# Mutating an antibody Fv against an archaeal DUF4145 protein

The helical site on this archaeal DUF4145 domain-containing protein posed a mixed chemical problem. Leucines and isoleucines lay among acidic and amide side chains, so a binder had to cover hydrophobic surface while leaving polar groups with partners or access to water.

Target sequence: MISEREKVQIFLMEIQDIDDQINKQEHMRALRGMRALIEGLCKEICRINGFKIPENPKIPNLSGTLISNKIIDGHMKSWFDAFYSIANEAAHNVDSGNIIDPRPEMRNGVFNTTIEIGNLLILQLITKI

Starting Fv: VH: QVQLQQSGAEVKKPGSSVKVSCKASGGTLKTYIISWVRQAPGQGLEWMGGILPVLDTKNYAQKFQGRVTITADESTSTAYMELSSLRSEDTAVYYCAQQLLLLGNLDYWGKGTLVTVSS VL: SYVLTQPPSASGTPGQRVAISCSGSNSNLGFRLVHWYQQLPGAAPKLLIYSNNNRPSGVPDRFSGSNSGTSASLAISRLQSEDEADYYCAALLNSKFQLVFGGGTKVTVL

Computed backbone of the complex, before any changes:
């Protein structure tokens, strides 16, 4: 059984892995990690509050659950949806069949947004310990 | 609003140790990092280490590894920084500050504790 | 070890604009959230700008920050005598709480 402290420590290790990938110029790997981190944090918030996790647990549906349960407001939902769109475009050119490296300005924006969202979510987990 | 109250100034001999306290009021220590930052006279700011009490996690700057010990007592809302094997170059003002975990900004600072190391 | 470099000093007359640069050891500063601290003479540092360009409540709008990806900048517009202080940039380096500070810039109001 993994304790609540251990779960938060695992998220911190994932963040460190993302930082390491950025420092090694592994930008696409880092972007995929950021999306997975945010999805994992959202799922964990659902678990500790007893919310039902959506059948397709991607960021738009997870943030929909969070806004329905008043964990986030409409401004935050908009941030989640924009982050998902940017992360998808930045990680790969999904429905066009091409992988395109994002411009540095877009990558920096996705990284900064991931940290802002991650801070909000991980603090909610920490306050429940 | 959180306020960080630090212990008073100290005069120490080389080779001894100092333990500075940092008491939080108007909030809790449990869920925020308490970081220690020092500033030698006329010099810049230097991160020494920090503690996140809810995870019982402590991390130190490599420069101070082996000489610094940071602890917290959640029952008294007080963090401590102990620096051993003091030298004259450890003369500095020692600050505690509340650090946000993922952003890393230091929102609230104590007023500082002057530690003077002289023979 | 990651280093943030600031000019050691900057000066201006009242009403002028002063800008302070903060450059990192490599081009990866754009992935960092850069914070700025003001230290008035004899006082503890105080958070001035966080997350590149956000002002905490109570900080005048003549203070602004930016991060171009290779360097960050603090700008002080409409310089006033009370702005005479030391200014430090800082960033979080990793998930182990590690902070790095720039060397500080002494701003003198002439």
């Amino acid at each position: 059984m993994i304790s609540e402290r251990e779960k938060v420590q695992i998220f911190l290790m994932e963040i460190q892995d993302i930082d390491d990938q950025i420092n090694k110029q592994e930008h696409m790997r880092a972007l995929r990690g950021m999306r997975a981190l945010i999805e994992g944090l959202c799922k964990e918030i659902c678990r500790i509050n007893g919310f039902k996790i959506p059948e397709n647990p991607k960021i738009p549906n997870l943030s929909g659950t969070l806004i329905s349960n008043k964990i986030i407001d409409g401004h935050m939902k908009s941030w989640f949806d924009a982050f998902y769109s940017i992360a998808n475009e930045a990680a790969h050119n999904v429905d066009s069949g091409n992988i395109i490296d994002p411009r540095p300005e877009m990558r920096n924006g996705v990284f900064n947004t991931t940290i802002e969202i991650g801070n909000l979510l991980i603090l909610q987990l920490i306050t429940k310990i | 609003q959180v306020q960080l109250q630090q212990s008073g100034a100290e005069v120490k001999k080389p080779g001894s140790s100092v333990k500075v306290s940092c008491k939080a009021s108007g909030g809790t220590l449990k869920t925020y990092i308490i970081s220690w930052v020092r500033q030698a006279p006329g010099q810049g700011l230097e991160w020494m280490g920090g503690i996140l009490p809810v995870l019982d996690t402590k991390n130190y700057a490599q420069k101070f590894q082996g000489r610094v010990t940071i602890t917290a007592d959640e029952s008294t809302s007080t963090a401590y920084m102990e620096l051993s094997s003091l030298r004259s170059e450890d003369t500095a003002v020692y600050y505690c500050a509340q650090q946000l975990l993922l952003l890393g900004n230091l929102d609230y600072w104590g007023k500082g504790t002057l530690v003077t190391v002289s023979s | 070890s990651y280093v943030l470099t600031q000019p050691p000093s900057a000066s201006g007359t009242p009403g002028q604009r002063v800008a302070i640069s903060c450059s990192g050891s490599n081009s990866n500063l754009g992935f960092r959230l850069v914070h700025w601290y003001q230290q008035l003479p004899g006082a503890a540092p105080k958070l001035l700008i966080y997350s590149n360009n956000n002002r905490p409540s109570g900080v005048p709008d003549r203070f602004s920050g930016s991060n171009s990806g290779t360097s960050a900048s603090l700008a002080i517009s409409r310089l006033q005598s009370e702005d005479e202080a030391d200014y430090y940039c800082a960033a979080l380096l990793n998930s182990k709480f590690q902070l790095v500070f720039g060397g500080g810039t002494k701003v003198t109001v002439l």

Structures and outcomes were computed rather than measured, with each effect judged by comparing predicted interfaces. Numbering is sequential along each chain. Binder residues are labelled heavy or light, and unlabelled residues belong to the target.

In the starting design, which was the first lead, heavy V54 and heavy L55 lay near target R5. Heavy L102 of CDR-H3 covered I15, G118, N119 and I122, while light F31 rested against I22, R107, N108 and F111.

## 1. Heavy I34→V

Heavy I34→V was predicted to bind about as well as the starting design and was not kept. Neither side chain at this CDR-H1 position made steady contact with the target. Heavy L103 gained a contact with I115, to no evident benefit.

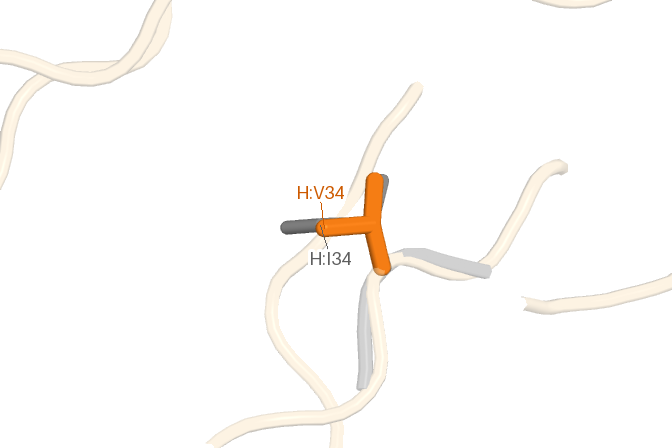
Heavy I34→V is shown with the old side chain gray and the new one orange; target residues, blue in close-ups, are too distant to appear. Dashes in these pictures mark polar contacts in a single prediction; only those that persist from model to model count as bonds in the text.

## 2. Heavy L101→I, L102→W and L103→S

Combining heavy L101→I, L102→W and L103→S in CDR-H3 left predicted binding essentially unchanged, and the current lead stood. The tryptophan reached further than leucine, meeting I18, M34 and L37 among others, and hydrogen bonded to D19. The serine traded packing against E116 and N119 for hydrogen bonds to N119, while the isoleucine only grazed L12. Gains and losses may have cancelled.

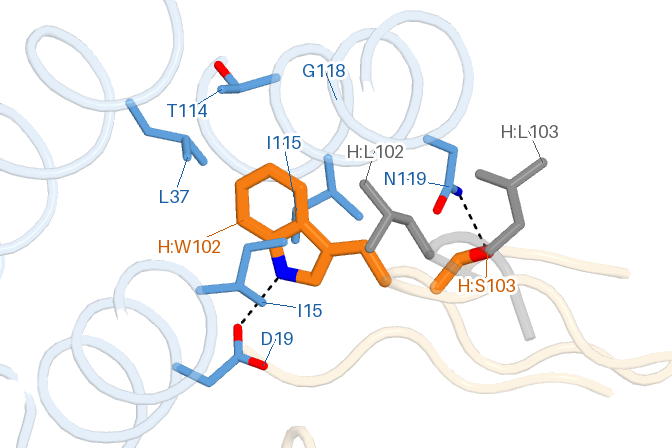
Heavy L102→W and L103→S are shown with target I15, D19, L37, I115 and N119.

## 3. Light L93→I

The light L93→I mutant was a better predicted binder and became the current lead. This CDR-L3 leucine had only brushed D19, and the isoleucine had no steady target contact, so the contacts did not explain the gain.

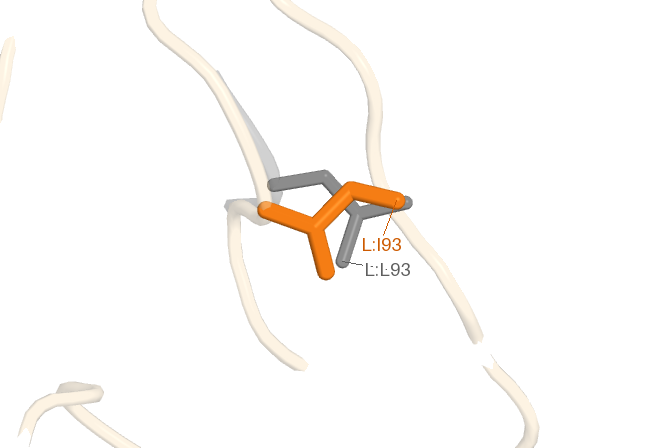
Light L93→I is shown with no target residue near enough to draw.

## 4. Heavy K58→I, heavy L100→A and light N94→L

With heavy K58→I, heavy L100→A and light N94→L, the Fv was predicted to bind better, and all three mutations were carried forward. In CDR-L3, an asparagine that had skimmed Q16 gave way to a leucine lying against I15, D19 and I115. Neither new heavy side chain contacted the target steadily.

Covering the target isoleucines was a plausible source of the gain, although no mutant isolated it. Contacts also shifted elsewhere: heavy K30 engaged I126 and T127, while heavy T31 left I126, heavy L101 left L12 and heavy L102 left G118.

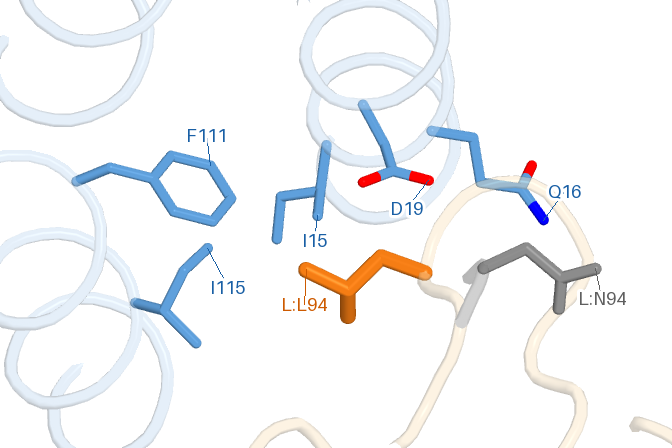
Light N94→L is shown among target I15, Q16, D19, F111 and I115.

## 5. Heavy L102→V, light F31→L and light K96→R

Heavy L102→V, light F31→L and light K96→R together gave a far poorer predicted binder. The valine preserved the contacts with I15 and N119, and the CDR-L3 arginine stayed at the fringe of Q16. In CDR-L1, however, light F31 had spanned I22, H27, R107, N108 and F111, and leucine held none of them. Losing the broad aromatic ring was the likeliest cause, though it was not tested alone and heavy K30 also lost its contacts.

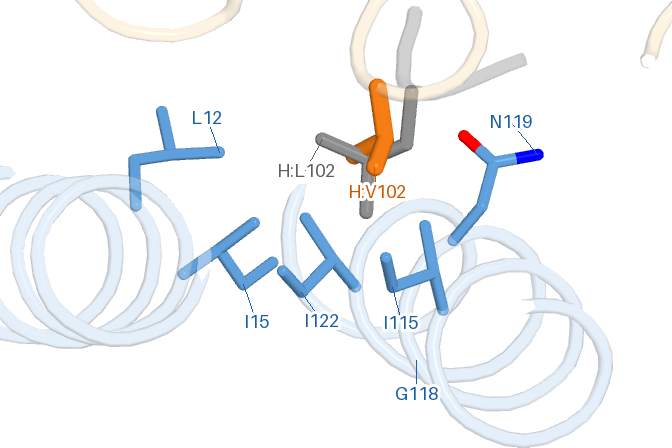
Heavy L102→V is shown with target L12, I15, I115, G118, N119 and I122.

## 6. Heavy L55→F, light N28→E and light R32→P

The mutant carrying heavy L55→F, light N28→E and light R32→P was predicted to bind far worse. In CDR-L1, light R32 had formed a salt bridge with D19 and a hydrogen bond to N23, neither of which proline could supply. The glutamate lost the hydrogen bond from light N28 to the I22 backbone. In CDR-H2, phenylalanine added L12 and I129, while heavy K30 released I126 and T127. The polar losses probably mattered, but the three effects could not be separated.

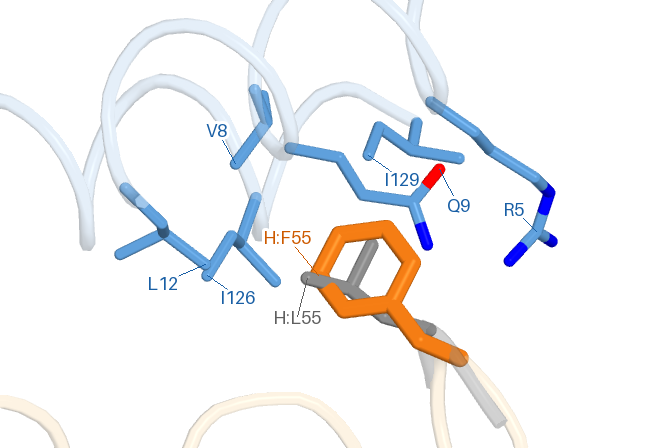
Heavy L55→F is shown with target R5, V8, Q9, L12, I126 and I129.

## 7. Light I93→L

Light I93→L, a return to the starting residue, was predicted to bind better and gave the new lead. Both isomers only grazed D19, although heavy L101 gained packing against I122 and heavy L102 regained G118. Because the opposite swap had helped in mutant 3, the preference seemed to depend on context, perhaps on the neighbouring light L94 introduced in between.

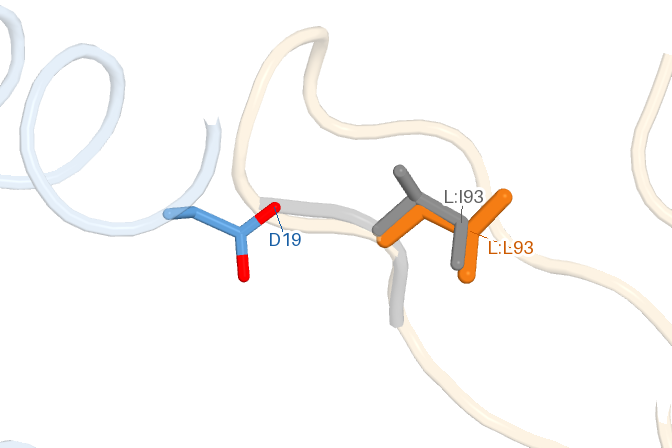
Light I93→L is shown beside target D19.

## 8. Light S95→A

Light S95→A made the Fv a poorer predicted binder. The CDR-L3 serine had formed backbone hydrogen bonds to Q16 and D19 and lain against D19 and D20. Alanine kept the bond to D19 and touched Q16 but lost the rest, and light F97 also left Q16. The small polar side chain may have helped seat the loop on this acidic patch.

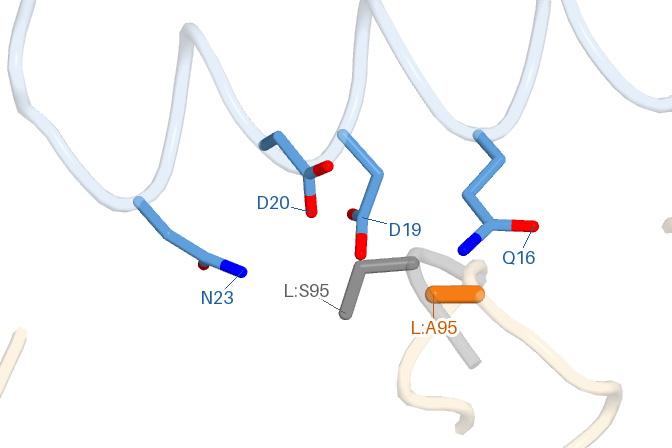
Light S95→A is shown with target Q16, D19, D20 and N23.

## 9. Light L93→D

Predicted binding was about the same after light L93→D, which was not adopted. The aspartate brought a negative charge close to D19, normally an unfavourable arrangement, but water may have screened it at this peripheral position. Elsewhere, light F31 exchanged its R107 contact for a backbone hydrogen bond to N108, and heavy V54 reached I126.

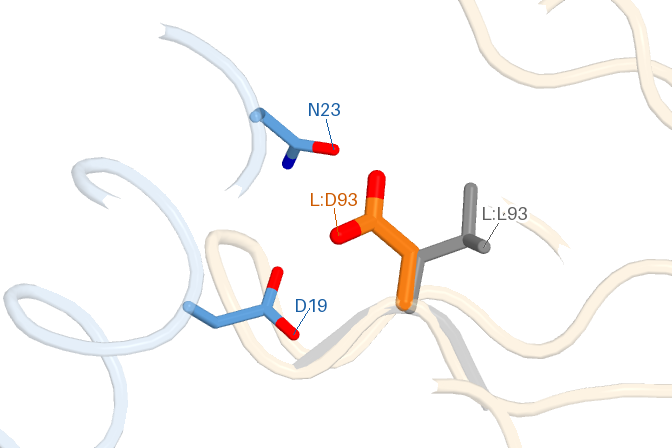
Light L93→D is shown near target D19 and N23.

## 10. Heavy L55→V

The heavy L55→V mutant was predicted to bind worse than the current lead. Valine still met R5 and V8 and added a backbone hydrogen bond to Q9, so the local contacts did not account for the decline. Distant contacts moved in both directions, with heavy L101 losing I122 as heavy L102 gained it, and light F31 losing N108. The shorter, β-branched side chain may have altered how the Fv sat.

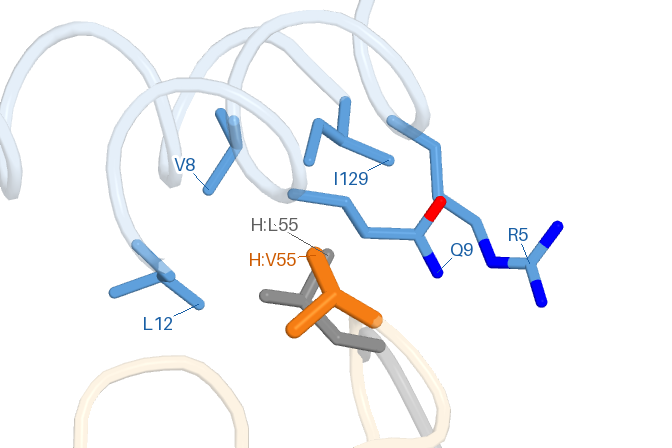
Heavy L55→V is shown with target R5, V8, Q9, L12 and I129.

## 11. Light L94→Y

Light L94→Y gave a comparable predicted binder, and leucine was retained. Tyrosine covered the same I15, D19 and I115, adding contact with F111 and a backbone hydrogen bond to D19, while light S95 slipped off D20. The position apparently had room for a ring but gained nothing overall from one.

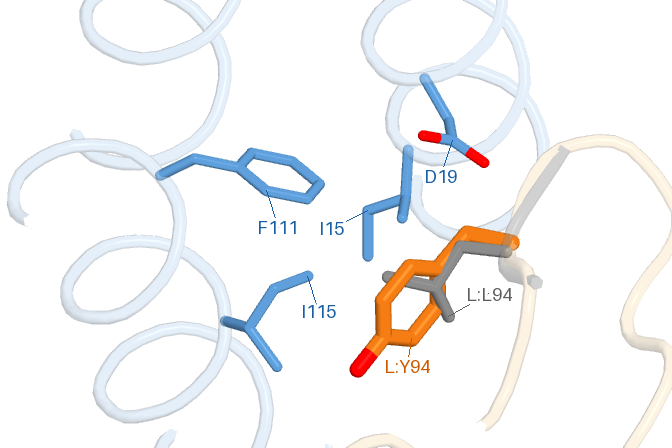
Light L94→Y is shown against target I15, D19, F111 and I115.

## 12. Light G30→S, L93→D and L94→M

A poorer predicted binder resulted from light G30→S, L93→D and L94→M. Methionine kept D19 and I115 but lost I15, and the CDR-L1 serine gave up glycine's glancing approach to N108 and N112. The aspartate again sat near D19. Since it had been tolerated alone, the decline probably arose from the other mutations or from the combination.

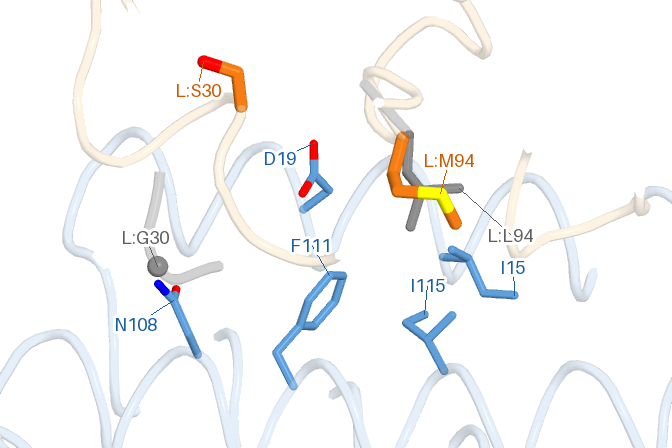
Light L94→M and G30→S are shown with target I15, D19, N108, F111 and I115.

## 13. Heavy L55→F

On its own, heavy L55→F was predicted to bind worse. The ring retained R5 and V8 and extended to Q9, L12, I126 and I129, but heavy V54 lost I129 and heavy K30 lost both its packing and its hydrogen bond at T127. The larger side chain appeared to win its contacts at the expense of its neighbours.

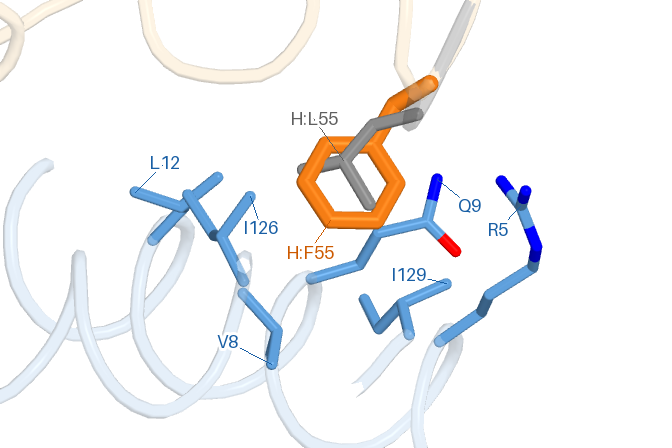
Heavy L55→F is shown amid target R5, V8, Q9, L12, I126 and I129.

## 14. Light F97→L

Light F97→L was predicted to bind neither better nor worse, leaving the current lead in place. The CDR-L3 phenylalanine had touched L12 and Q16, whereas leucine reached only Q16, and light S95 gained a hydrogen bond to D19. This ring therefore seemed dispensable.

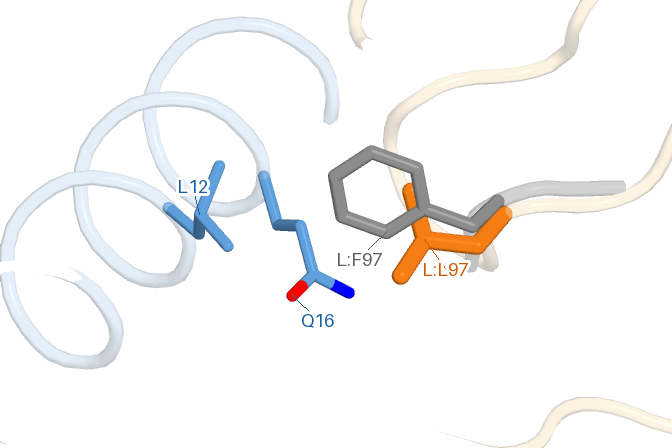
Light F97→L is shown next to target L12 and Q16.

## 15. Heavy L101→F

Heavy L101→F yielded a poorer predicted binder. Phenylalanine kept the leucine's contacts with I122 and L123 and added L12 and I126. Although other hydrophobic contacts also formed, heavy K30 lost I126, and light S95 lost its D20 contact and its backbone hydrogen bond to Q16. Extra bulk in CDR-H3 may have disturbed the fit as far away as the light chain.

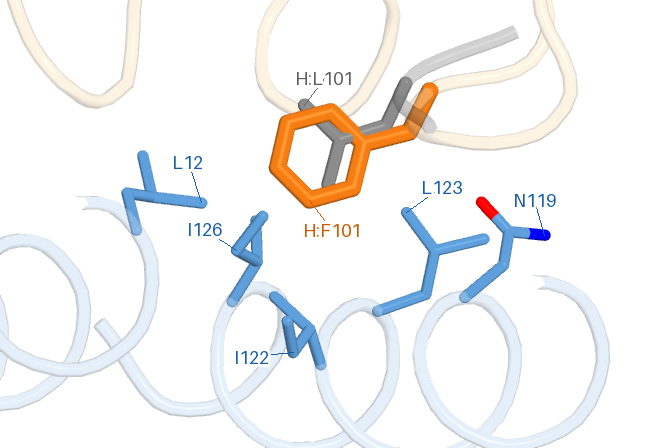
Heavy L101→F is shown with target L12, N119, I122, L123 and I126.

## 16. Heavy L101→W, heavy L102→Y and light N52→L

Heavy L101→W, heavy L102→Y and light N52→L produced an Fv predicted to bind far worse. The two CDR-H3 leucines had covered I15, G118, N119, I122 and L123, while light N52 in CDR-L2 had scarcely reached N112. The mutant could not be placed reliably on the target, so its contacts were unknown. Crowding by adjacent aromatics was possible, although mutant 2 had accommodated tryptophan at heavy 102 between smaller neighbours.

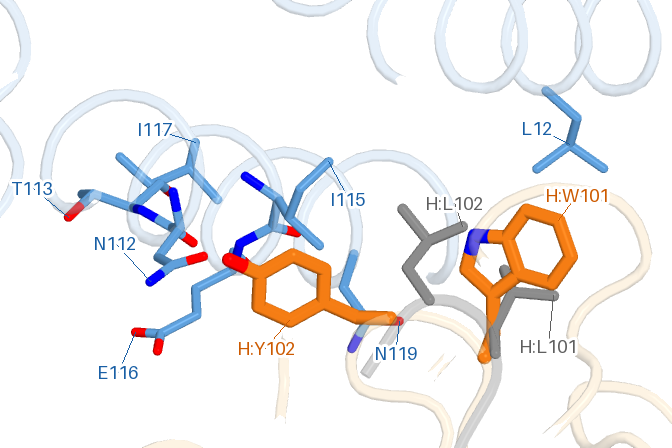
Heavy L102→Y and L101→W are overlaid on the current lead's pose, with target L12, N112, I115, E116 and N119.

## 17. Heavy L55→K

The heavy L55→K mutant was a far poorer predicted binder. Leucine had rested against R5 and V8, and with lysine no dependable binding arrangement emerged. A positive charge beside an arginine and a hydrophobic valine was a plausible cause, but there were no reliable contacts to confirm it.

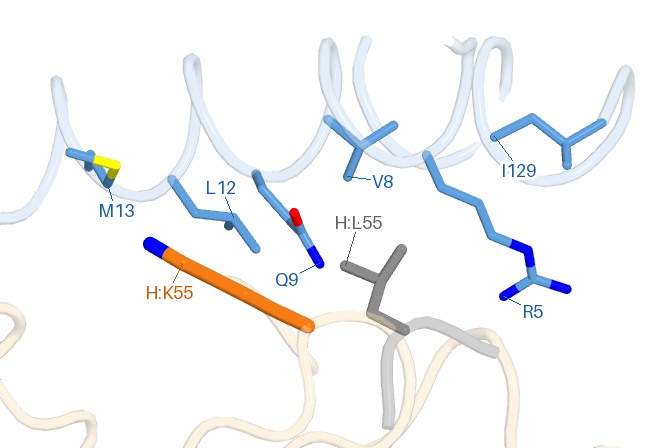
Heavy L55→K is shown with target R5, V8, Q9, L12, M13 and I129.

## The final design and the target's preferences

The best design was mutant 7, which was predicted to bind far better than the start and had a confidently modelled interface. It carried heavy K58→I, heavy L100→A and light N94→L, with light 93 restored to leucine.

Final Fv: VH: QVQLQQSGAEVKKPGSSVKVSCKASGGTLKTYIISWVRQAPGQGLEWMGGILPVLDTINYAQKFQGRVTITADESTSTAYMELSSLRSEDTAVYYCAQQALLLGNLDYWGKGTLVTVSS VL: SYVLTQPPSASGTPGQRVAISCSGSNSNLGFRLVHWYQQLPGAAPKLLIYSNNNRPSGVPDRFSGSNSGTSASLAISRLQSEDEADYYCAALLLSKFQLVFGGGTKVTVL

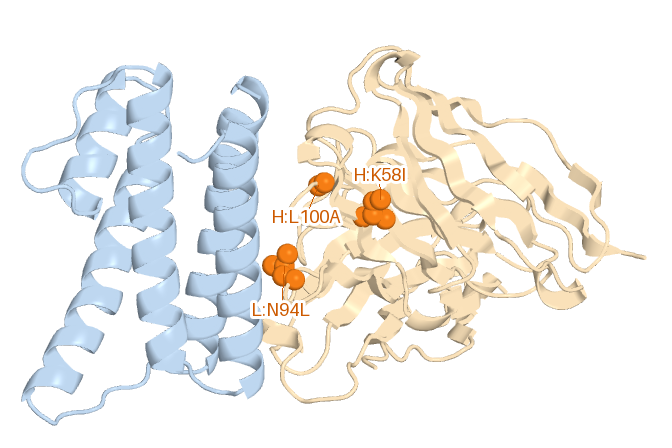
The whole final complex is shown with the target pale blue, the binder pale orange and the side chains that differ from the start as orange spheres.

On the heavy chain, the predictions favoured medium-sized hydrophobic side chains. Leucine at heavy 55, against R5 and V8, outperformed smaller, larger and charged replacements, and leucine at heavy 101 suited I122 and L123 better than phenylalanine did. Heavy L102 and heavy L103 covered the surface around N119, while heavy K30 hydrogen bonded to the backbone at the target's C-terminus.

On the light chain, they favoured serine over alanine at light 95, beside Q16, D19 and D20, and accepted leucine or tyrosine at light 94, over I15 and I115. Evidence from combined mutations also supported keeping an aromatic ring at light 31 and an arginine at light 32 to pair with D19 and N23. Light 93 tolerated aspartate, and light 97 tolerated leucine.

The predictions argued against lysine at heavy 55, aromatic bulk at heavy 55 or heavy 101, and the removal of light-chain polar contacts around D19. Side chains that touched more of the target often gave no predicted advantage, apparently because they cost contacts elsewhere in the interface.